The target is a putative N-acetyltransferase from Carnobacteriaceae: MKIIETRDAQLMAKLGHVMQEKHKEMYPDFFKPYDEKAILHYFQEIFKNPKQQVFLWMDDQQESEQIAAYLWLEEEAIAETVYRYGYTRLYLHHILIMPAYQGKGLSKELLAFADNFAKERGISQLELHYWSDNVRAKRVYQQLGYEVYTEVAYKQL

The starting binder is an antibody Fv: VH: QVQLQQSGPELVRPGASVKISCKASGYDLTFYLMNWVKQRPGQGLEWIGWIALRDGNTKYNEKFKGKATLTVDKSSSTAFMQLSSLTSEDSAVYFCATERIGRISYWGQGTTVTVSS VL: DIVMTQAAFSNPVTLGTSASISCRSSKSNNNPFRIYLFYWYLQRPGQSPQLLIYRATDRFSGVPDRFSGSGSGTDFALRISRVEAEDVGVYYCGQITTPSTTFGTGTKLELK

Co-folded model of the target and the binder:
């Protein structure tokens, strides 16, 4: 597959339908329903920062070109506080594989790309978040060397 | 930066084949594609195809299917293009050029192929 | 199939003045899920092409800020402010769709 960087906020808004519907289905009390115009505005703001980058995996074997996956990365300087040292990380905001392309090891390729991207920039720390009940994602990340260093707990009253 | 070194000029007979090389040097080239581009004397640039250095996956311009065959030796970071059944129309300079994240950015020096009787 | 058309020659320019080179693509991208990438290349006499502009407007690393790209859809332009002698050569636009690449016909920059 060909890998292409995009900064097209309209494209990200349209792709956001798959991501946001999945989030809403899994955690309906936490995520809003899909709103294309809101997501468009959000990515317009995100792309003002050149450290916010999106990469697309393009299916080049189809007569009609299709997006198979995307990876949204941010190089981020975490400021020092009175309690902790500052550091630089590569943060993985979204790892999305379109339904027709799932179950084929494409997630491992996206994560290998992130490793390569970080190394080229001299960034030694990659970070991401995943929901605690997403056992499949947890297993993939652990196999690729990610270790949990914090957890967020909630309680509903 | 990526640097590309192509093999030297080729003088070949009609109906023969030629294989030209492009050696890449630089940082980890796993997620690079190698593009090949034809330029006939006094003419513009014509895209032949690309090969992915990580897995050898290829895409060809339909015009060059059966004419060009792209291969890669990942261990040496060297891409190859074989041109078959050569005619005078294949006489050109052939460039390799690296692509990453949708940017064809670094070009080889070109390899001149001359097809003559 | 995409055809990218350029005039064969620019209007001649004096060193230190500006030049503009135009490119027209025969097809615009109407599908929000297809990616059309637009480029400018310079080929100096006897040299390989070099990338100047990607994504229509973004300068490649090491390219002077006197080069700027503009346009969208089917109409694109490269502007060179303060033309220098080393800017002489043939300028190619290019368009990448995901499986393929198309180059423009080339425009030769001429000095007065």
């Amino acid at each position: 597959m060909k890998i292409i960087e995009t900064r097209d906020a309209q494209l990200m808004a349209k792709l956001g339908h798959v991501m946001q519907e999945k989030h809403k289905e899994m955690y309906p009390d936490f995520f809003k329903p899909y709103d294309e115009k809101a997501i468009l505005h959000y990515f317009q703001e995100i792309f003002k920062n050149p450290k916010q980058q999106v990469f697309l995996w393009m299916d080049d074997q189809q007569e009609s070109e299709q997006i198979a996956a995307y990876l949204w990365l941010e190089e981020e300087a975490i400021a020092e506080t009175v309690y902790r040292y500052g550091y630089t990380r590569l943060y993985l905001h979204h790892i999305l594989i379109m339904p027709a392309y799932q179950g084929k090891g494409l997630s491992k390729e996206l994560l290998a790309f992130a490793d390569n991207f970080a190394k080229e920039r001299g960034i030694s720390q990659l970070e991401l978040h995943y929901w605690s009940d997403n056992v499949r994602a947890k297993r993939v990340y652990q196999q690729l060397g990610y270790e949990v260093y914090t957890e967020v707990a909630y309680k509903q009253l | 930066q990526v640097q590309l070194q192509q093999s030297g000029p080729e003088l070949v007979r009609p109906g023969a084949s030629v294989k030209i090389s492009c050696k890449a040097s630089g940082y980890d080239l796993t997620f690079y594609l190698m593009n090949w581009v034809k330029q006939r004397p006094g003419q513009g640039l014509e895209w032949i195809g690309w090969i992915a250095l990580r897995d050898g996956n290829t895409k060809y311009n339909e015009k060059f299917k059966g004419k060009a065959t792209l291969t890669v030796d990942k261990s040496s970071s060297t891409a190859f293009m074989q041109l078959s059944s050569l005619t005078s129309e294949d006489s050109a300079v052939y460039f390799c050029a690296t692509e990453r994240i949708g940017r064809i950015s670094y070009w080889g020096q070109g390899t001149t192929v001359t097809v003559s009787s | 199939d995409i055809v990218m058309t350029q005039a064969a020659f620019s209007n001649p320019v004096t060193l230190g003045t500006s030049a503009s080179i135009s490119c027209r693509s025969s097809k615009s991208n109407n599908n929000p899920f297809r990616i059309y990438l637009f480029y400018w290349y310079l080929q100096r006499p006897g040299q390989s092409p070099q990338l100047l502009i990607y994504r229509a407007t973004d300068r490649f690393s090491g390219v002077p800020d006197r080069f700027s790209g503009s346009g969208s859809g089917t109409d694109f332009a490269l502007r060179i402010s303060r033309v220098e002698a080393e800017d002489v050569g043939v300028y190619y636009c290019g368009q990448i769709t995901t499986p393929s690449t198309t180059f423009g016909t080339g425009t030769k920059l001429e000095l007065k």

The site centers on the target's N-terminal strand, K2 to E5. On one side, VH meets a helix running through E109, F113 and E120. On the other, VL meets L11, K14 and L15, the strand residues L56 and M58, and part of an acidic loop spanning D59 to E65. Antibody residues are marked VH or VL and numbered sequentially along each chain, and unmarked residues belong to the target. All structures and changes in binding are computed, and none has been confirmed by measurement.

## Design 1: VL R34Y/I96L

In the starting Fv, the current lead, VL R34 grazes E63 and E65, and VL I96 grazes K2. The two swaps are predicted to diminish binding sharply, and the model cannot place the variant reliably. Such light contacts explain little, though losing a positive charge beside the acidic loop may contribute.

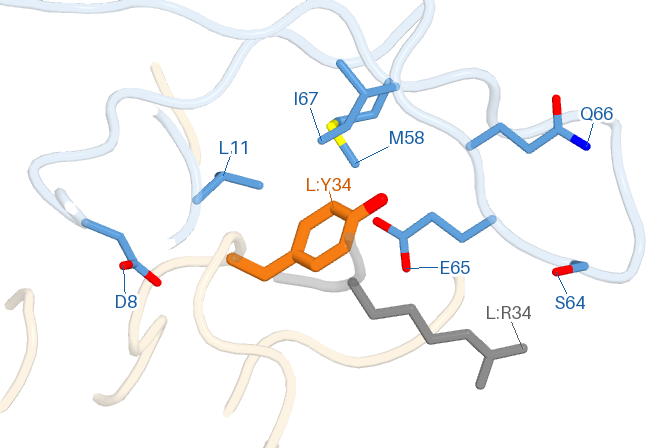
VL R34Y overlaid on the lead's pose near target S64 and E65, with the old side chain gray, the new one orange and target residues blue. These views use one predicted model apiece and draw its polar contacts as dashes; the text follows the consensus of the predictions, so the two can differ.

## Design 2: VL P32E/R34Y

VL P32 rests against K14, and VL R34 again gives way to tyrosine. Predicted affinity is much lower, with no dependable binding geometry. Glutamate could in principle pair with K14, but removing proline may loosen CDR-L1, and the swaps together make the loop more negative near an acidic surface.

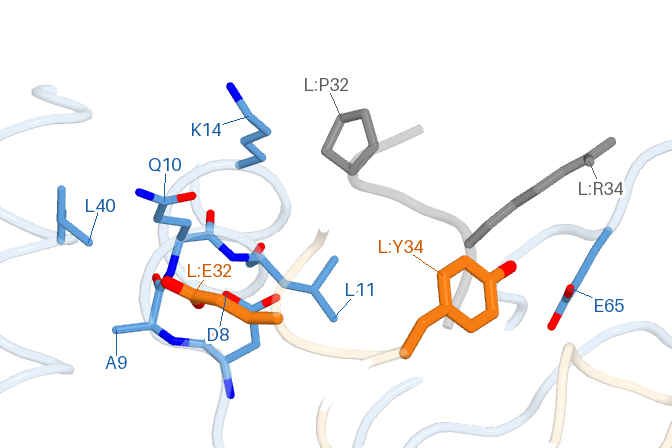
VL P32E/R34Y overlaid on the lead's pose near target L11, K14 and E65.

## Design 3: VH R103Q/VL R34G

VH R103 forms a salt bridge with E5, while VL R34 sits at the edge of the acidic loop. This design comes out far behind in the prediction, and its placement is uncertain. Both swaps remove positive charge near target glutamates, a plausible cost that cannot be divided between them.

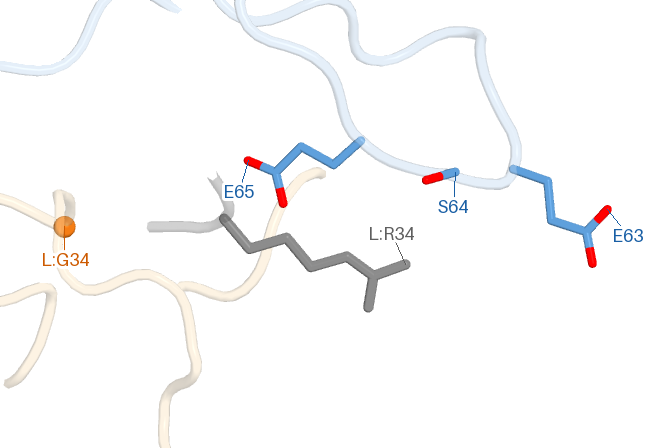
VL R34G overlaid on the lead's pose beside target E63, S64 and E65.

## Design 4: VH T58P/E99P

VH T58 has no stable contact with the target, whereas VH E99 makes a salt bridge with K2. The modelled interface deteriorates severely, leaving no trustworthy pose. Proline cannot replace the charge pairing, and its ring may distort the backbone at either position.

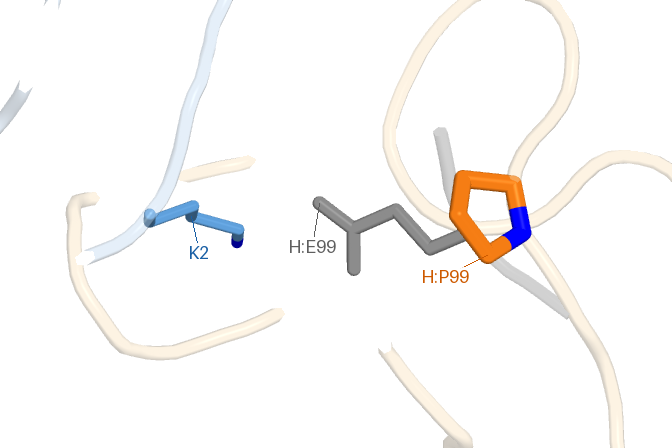
VH E99P overlaid on the lead's pose beside target K2.

## Design 5: VH E99H/I101H

These swaps replace VH E99, the partner of K2, and VH I101, which hydrogen-bonds to E5 backbone to backbone and packs against E5, F55 and F113. They are predicted to diminish binding greatly, and the variant has no well-defined position on the target. Histidine lacks the negative charge that complements K2 and may be too polar for the phenylalanine patch.

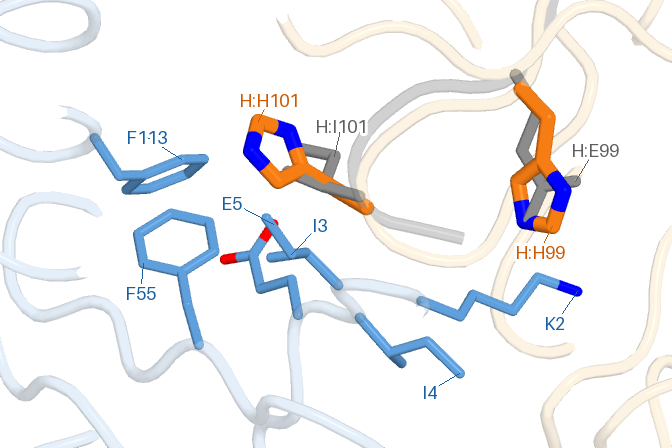
VH E99H/I101H overlaid on the lead's pose near target K2, E5, F55 and F113.

## Design 6: VH F31I/VL T98V

VH F31 lies against I3, E109, A112, F113 and N116. VL T98 contacts K2, I4 and M58 and hydrogen-bonds to E65. Predicted affinity is far lower, and the docking is unreliable. Isoleucine may cover the helix less well than a flat ring. Valine lacks threonine's hydroxyl, but this pair does not show whether that matters.

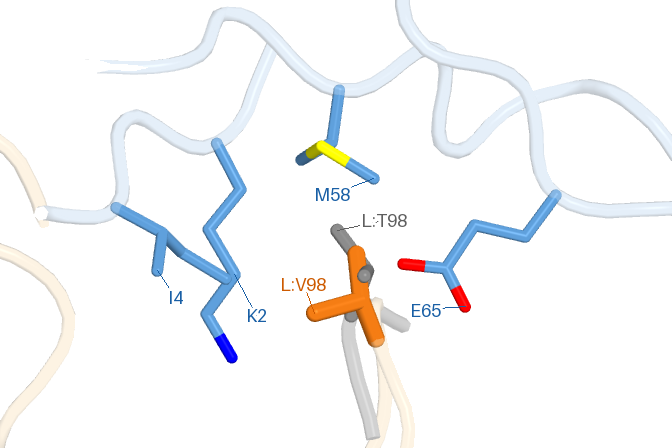
VL T98V overlaid on the lead's pose among target K2, I4, M58 and E65.

## Design 7: VH Y32R/I101L

VH Y32 only brushes E120, and VH I101 sits on F55 and F113. The variant falls far behind in the prediction, without a credible pose. The old contacts offer no clear explanation. Leucine keeps the hydrophobic character but changes the shape, and arginine might be unwelcome so near the target's R121.

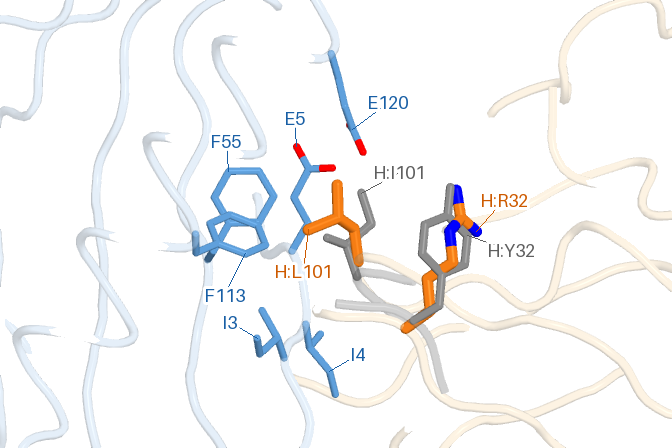
VH Y32R/I101L overlaid on the lead's pose near target F55, F113 and E120.

## Design 8: VH N57R/E99Y

VH N57 lightly touches M1, D60 and Q61, and VH E99 pairs with K2. The modelled interface deteriorates markedly, and no convincing arrangement emerges. All three replacements of VH E99 remove its charge and accompany large predicted losses. This suggests that K2 needs an acidic partner, although each came with a second swap.

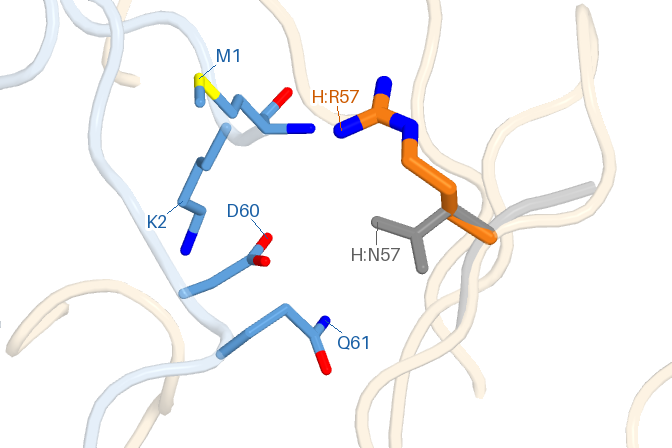
VH N57R overlaid on the lead's pose near target M1, D60 and Q61.

## Design 9: VH F31M/R100S

VH F31 bridges I3 and the helix, where VH R100 hydrogen-bonds to N116 and forms a salt bridge with E120, despite lying near R121. Predicted affinity is much lower, and the complex is modelled with little confidence. Serine cannot replace that salt bridge, and methionine, like isoleucine, may be a poor substitute for the aromatic ring.

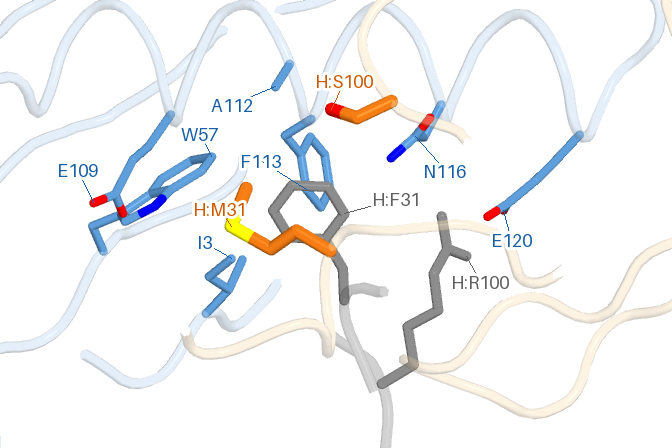
VH F31M/R100S with target I3, F113, N116 and E120.

## Design 10: VH R103Q/VL F33S

VH R103 pairs with E5, and VL F33 nestles against L11, K14, L15 and I67. The swaps are predicted to diminish binding heavily, with the pose left unresolved. A small, polar serine probably leaves the greasy patch uncovered, while glutamine gives up the charge pairing. The starting Fv remains the current lead.

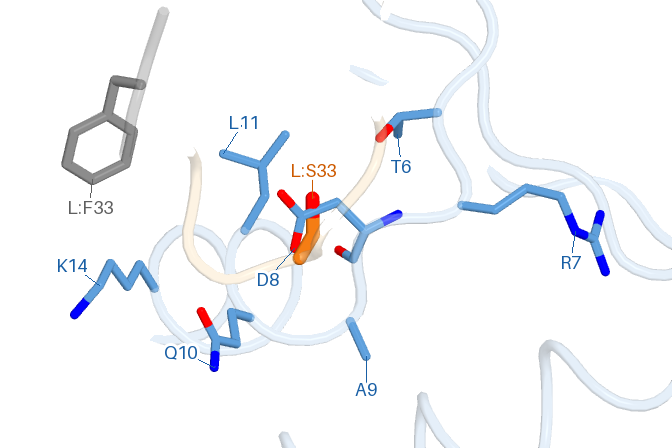
VL F33S overlaid on the lead's pose near target L11 and K14.

## Design 11: VH L33D/I101W

VH L33 leans on K2, and VH I101 contacts E5, F55 and F113. The design comes out ahead in the prediction and becomes the current lead.

VH D33 now forms a salt bridge with K2. VH W101 keeps the backbone hydrogen bond and the earlier packing, and also reaches F117. Elsewhere, VH Y27 leaves K119, and the hydrogen bonds from VH R100 to N116 and from VH G102 to I3 disappear. A further acid at the lysine and a ring broader than histidine or leucine on the aromatic patch probably outweigh these losses, though neither swap is tested alone.

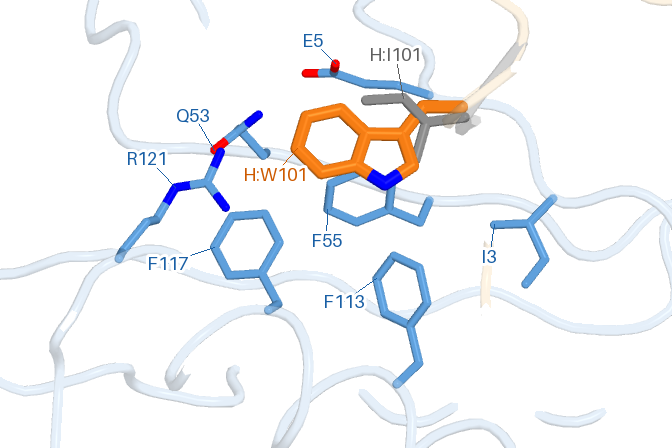
VH I101W with target E5, F55, F113 and F117.

## Design 12: VH A52H/VL I96L

Neither VH A52 nor VL I96 makes a lasting target contact in the current lead. Together the swaps are predicted to boost binding, and both are carried forward.

VH H52 hydrogen-bonds to D60 and the M1 backbone and packs against K2, while VL L96 just reaches I4. The backbone bond between VH G102 and I3 returns, and VL L37 loses its packing on I4. Histidine appears to fill a polar gap that alanine cannot span, although a contribution from the leucine is not excluded. Its presence here also suggests that VL R34Y was the costlier swap in design 1.

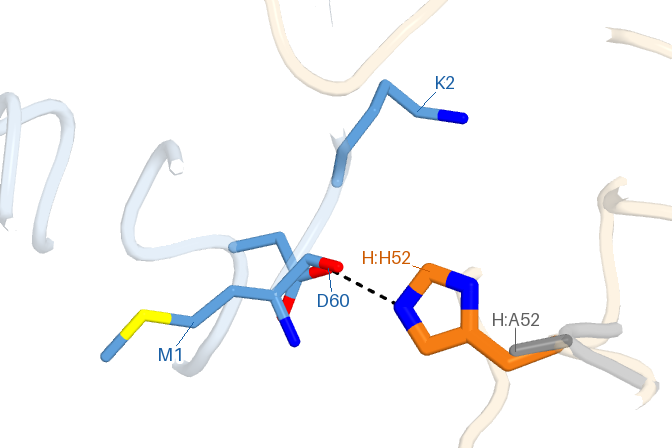
VH A52H with target M1, K2 and D60.

## Design 13: VL I35L/L37F

VL I35 sits against I4, L56 and M58, while VL L37 only skims I4. Predicted affinity is lower, so design 12 stays the current lead.

VL F37 packs against I4, but VL L35 has no persistent contact. VL P32 also loses K14, and VL F33 loses L15. Altered branching at one position or added bulk at the other may shift CDR-L1, costing more than the new ring gains.

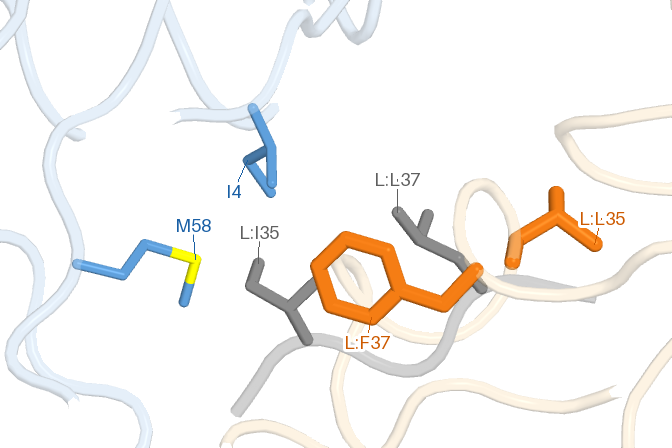
VL I35L/L37F near target I4 and M58, with the earlier binder overlaid on the new pose.

## Design 14: VL F33L/T98V

VL F33 covers L11, K14, L15 and I67. By this stage VL T98 packs only against I4 and no longer hydrogen-bonds to E65. The modelled interface improves, and this design becomes the current lead.

VL L33 retains K14 and L15, VL V98 settles against M58 and D60, and VL L96 gains contact with K2. Leucine, unlike serine, preserves a hydrophobic surface, and valine plausibly suits M58. VL T98V also appeared in design 6, so that predicted loss may reflect VH F31I or the threonine's hydrogen bonding in the starting Fv.

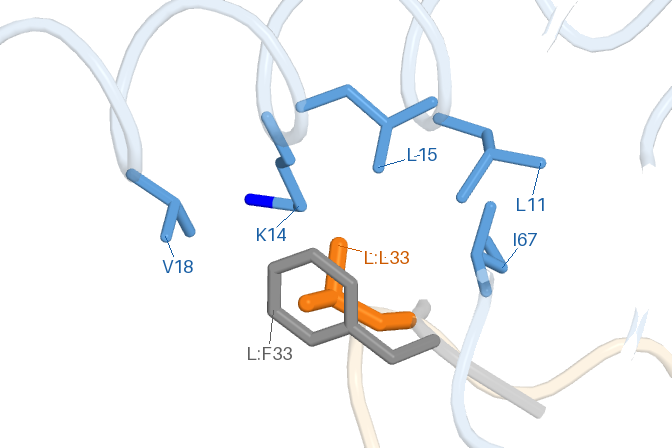
VL F33L with target L11, K14, L15 and I67.

## What the predictions favor

Design 14 is the best overall, with a confidently modelled interface and a predicted affinity far above the start. It carries VH L33D/A52H/I101W and VL F33L/I96L/T98V: VH: QVQLQQSGPELVRPGASVKISCKASGYDLTFYDMNWVKQRPGQGLEWIGWIHLRDGNTKYNEKFKGKATLTVDKSSSTAFMQLSSLTSEDSAVYFCATERWGRISYWGQGTTVTVSS VL: DIVMTQAAFSNPVTLGTSASISCRSSKSNNNPLRIYLFYWYLQRPGQSPQLLIYRATDRFSGVPDRFSGSGSGTDFALRISRVEAEDVGVYYCGQLTVPSTTFGTGTKLELK

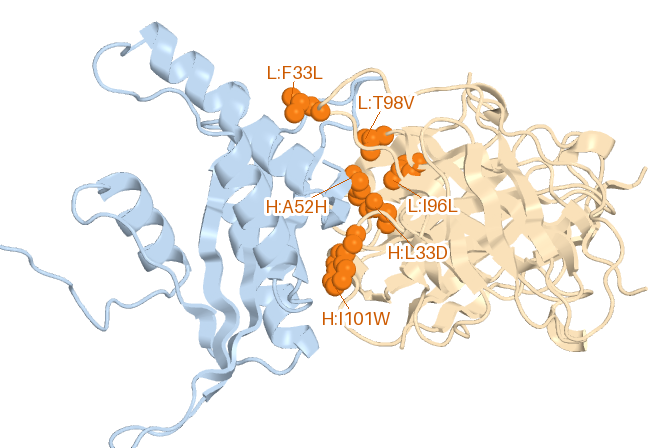
The final complex, with the target pale blue, the binder pale orange and side chains that differ from the start as orange spheres.

Because every swap came in a pair, individual preferences are inferences. Along the N-terminal strand, the predictions favor acidic VH D33 and VH E99 at K2, basic VH R103 and VL R55 at E5, and backbone hydrogen bonds from VH W101 and VH G102. Beside it, they favor a large aromatic at VH 101 over F55, F113 and F117, phenylalanine at VH 31 against the helix, and a hydrogen-bonding histidine at VH 52 between M1 and D60.

On the VL side, they favor hydrophobic residues, with VL I35 on I4, L56 and M58, VL L33 by L15, and VL V98 on M58. Around the rim, VH R54, VH R100 and VL R34 supply positive charge for E109, E120 and E65. The predictions argue against removing these kinds of charge pairs, putting small or polar residues on the hydrophobic patches, adding prolines in VH, and assuming that leucine can stand in for isoleucine at a well-packed position.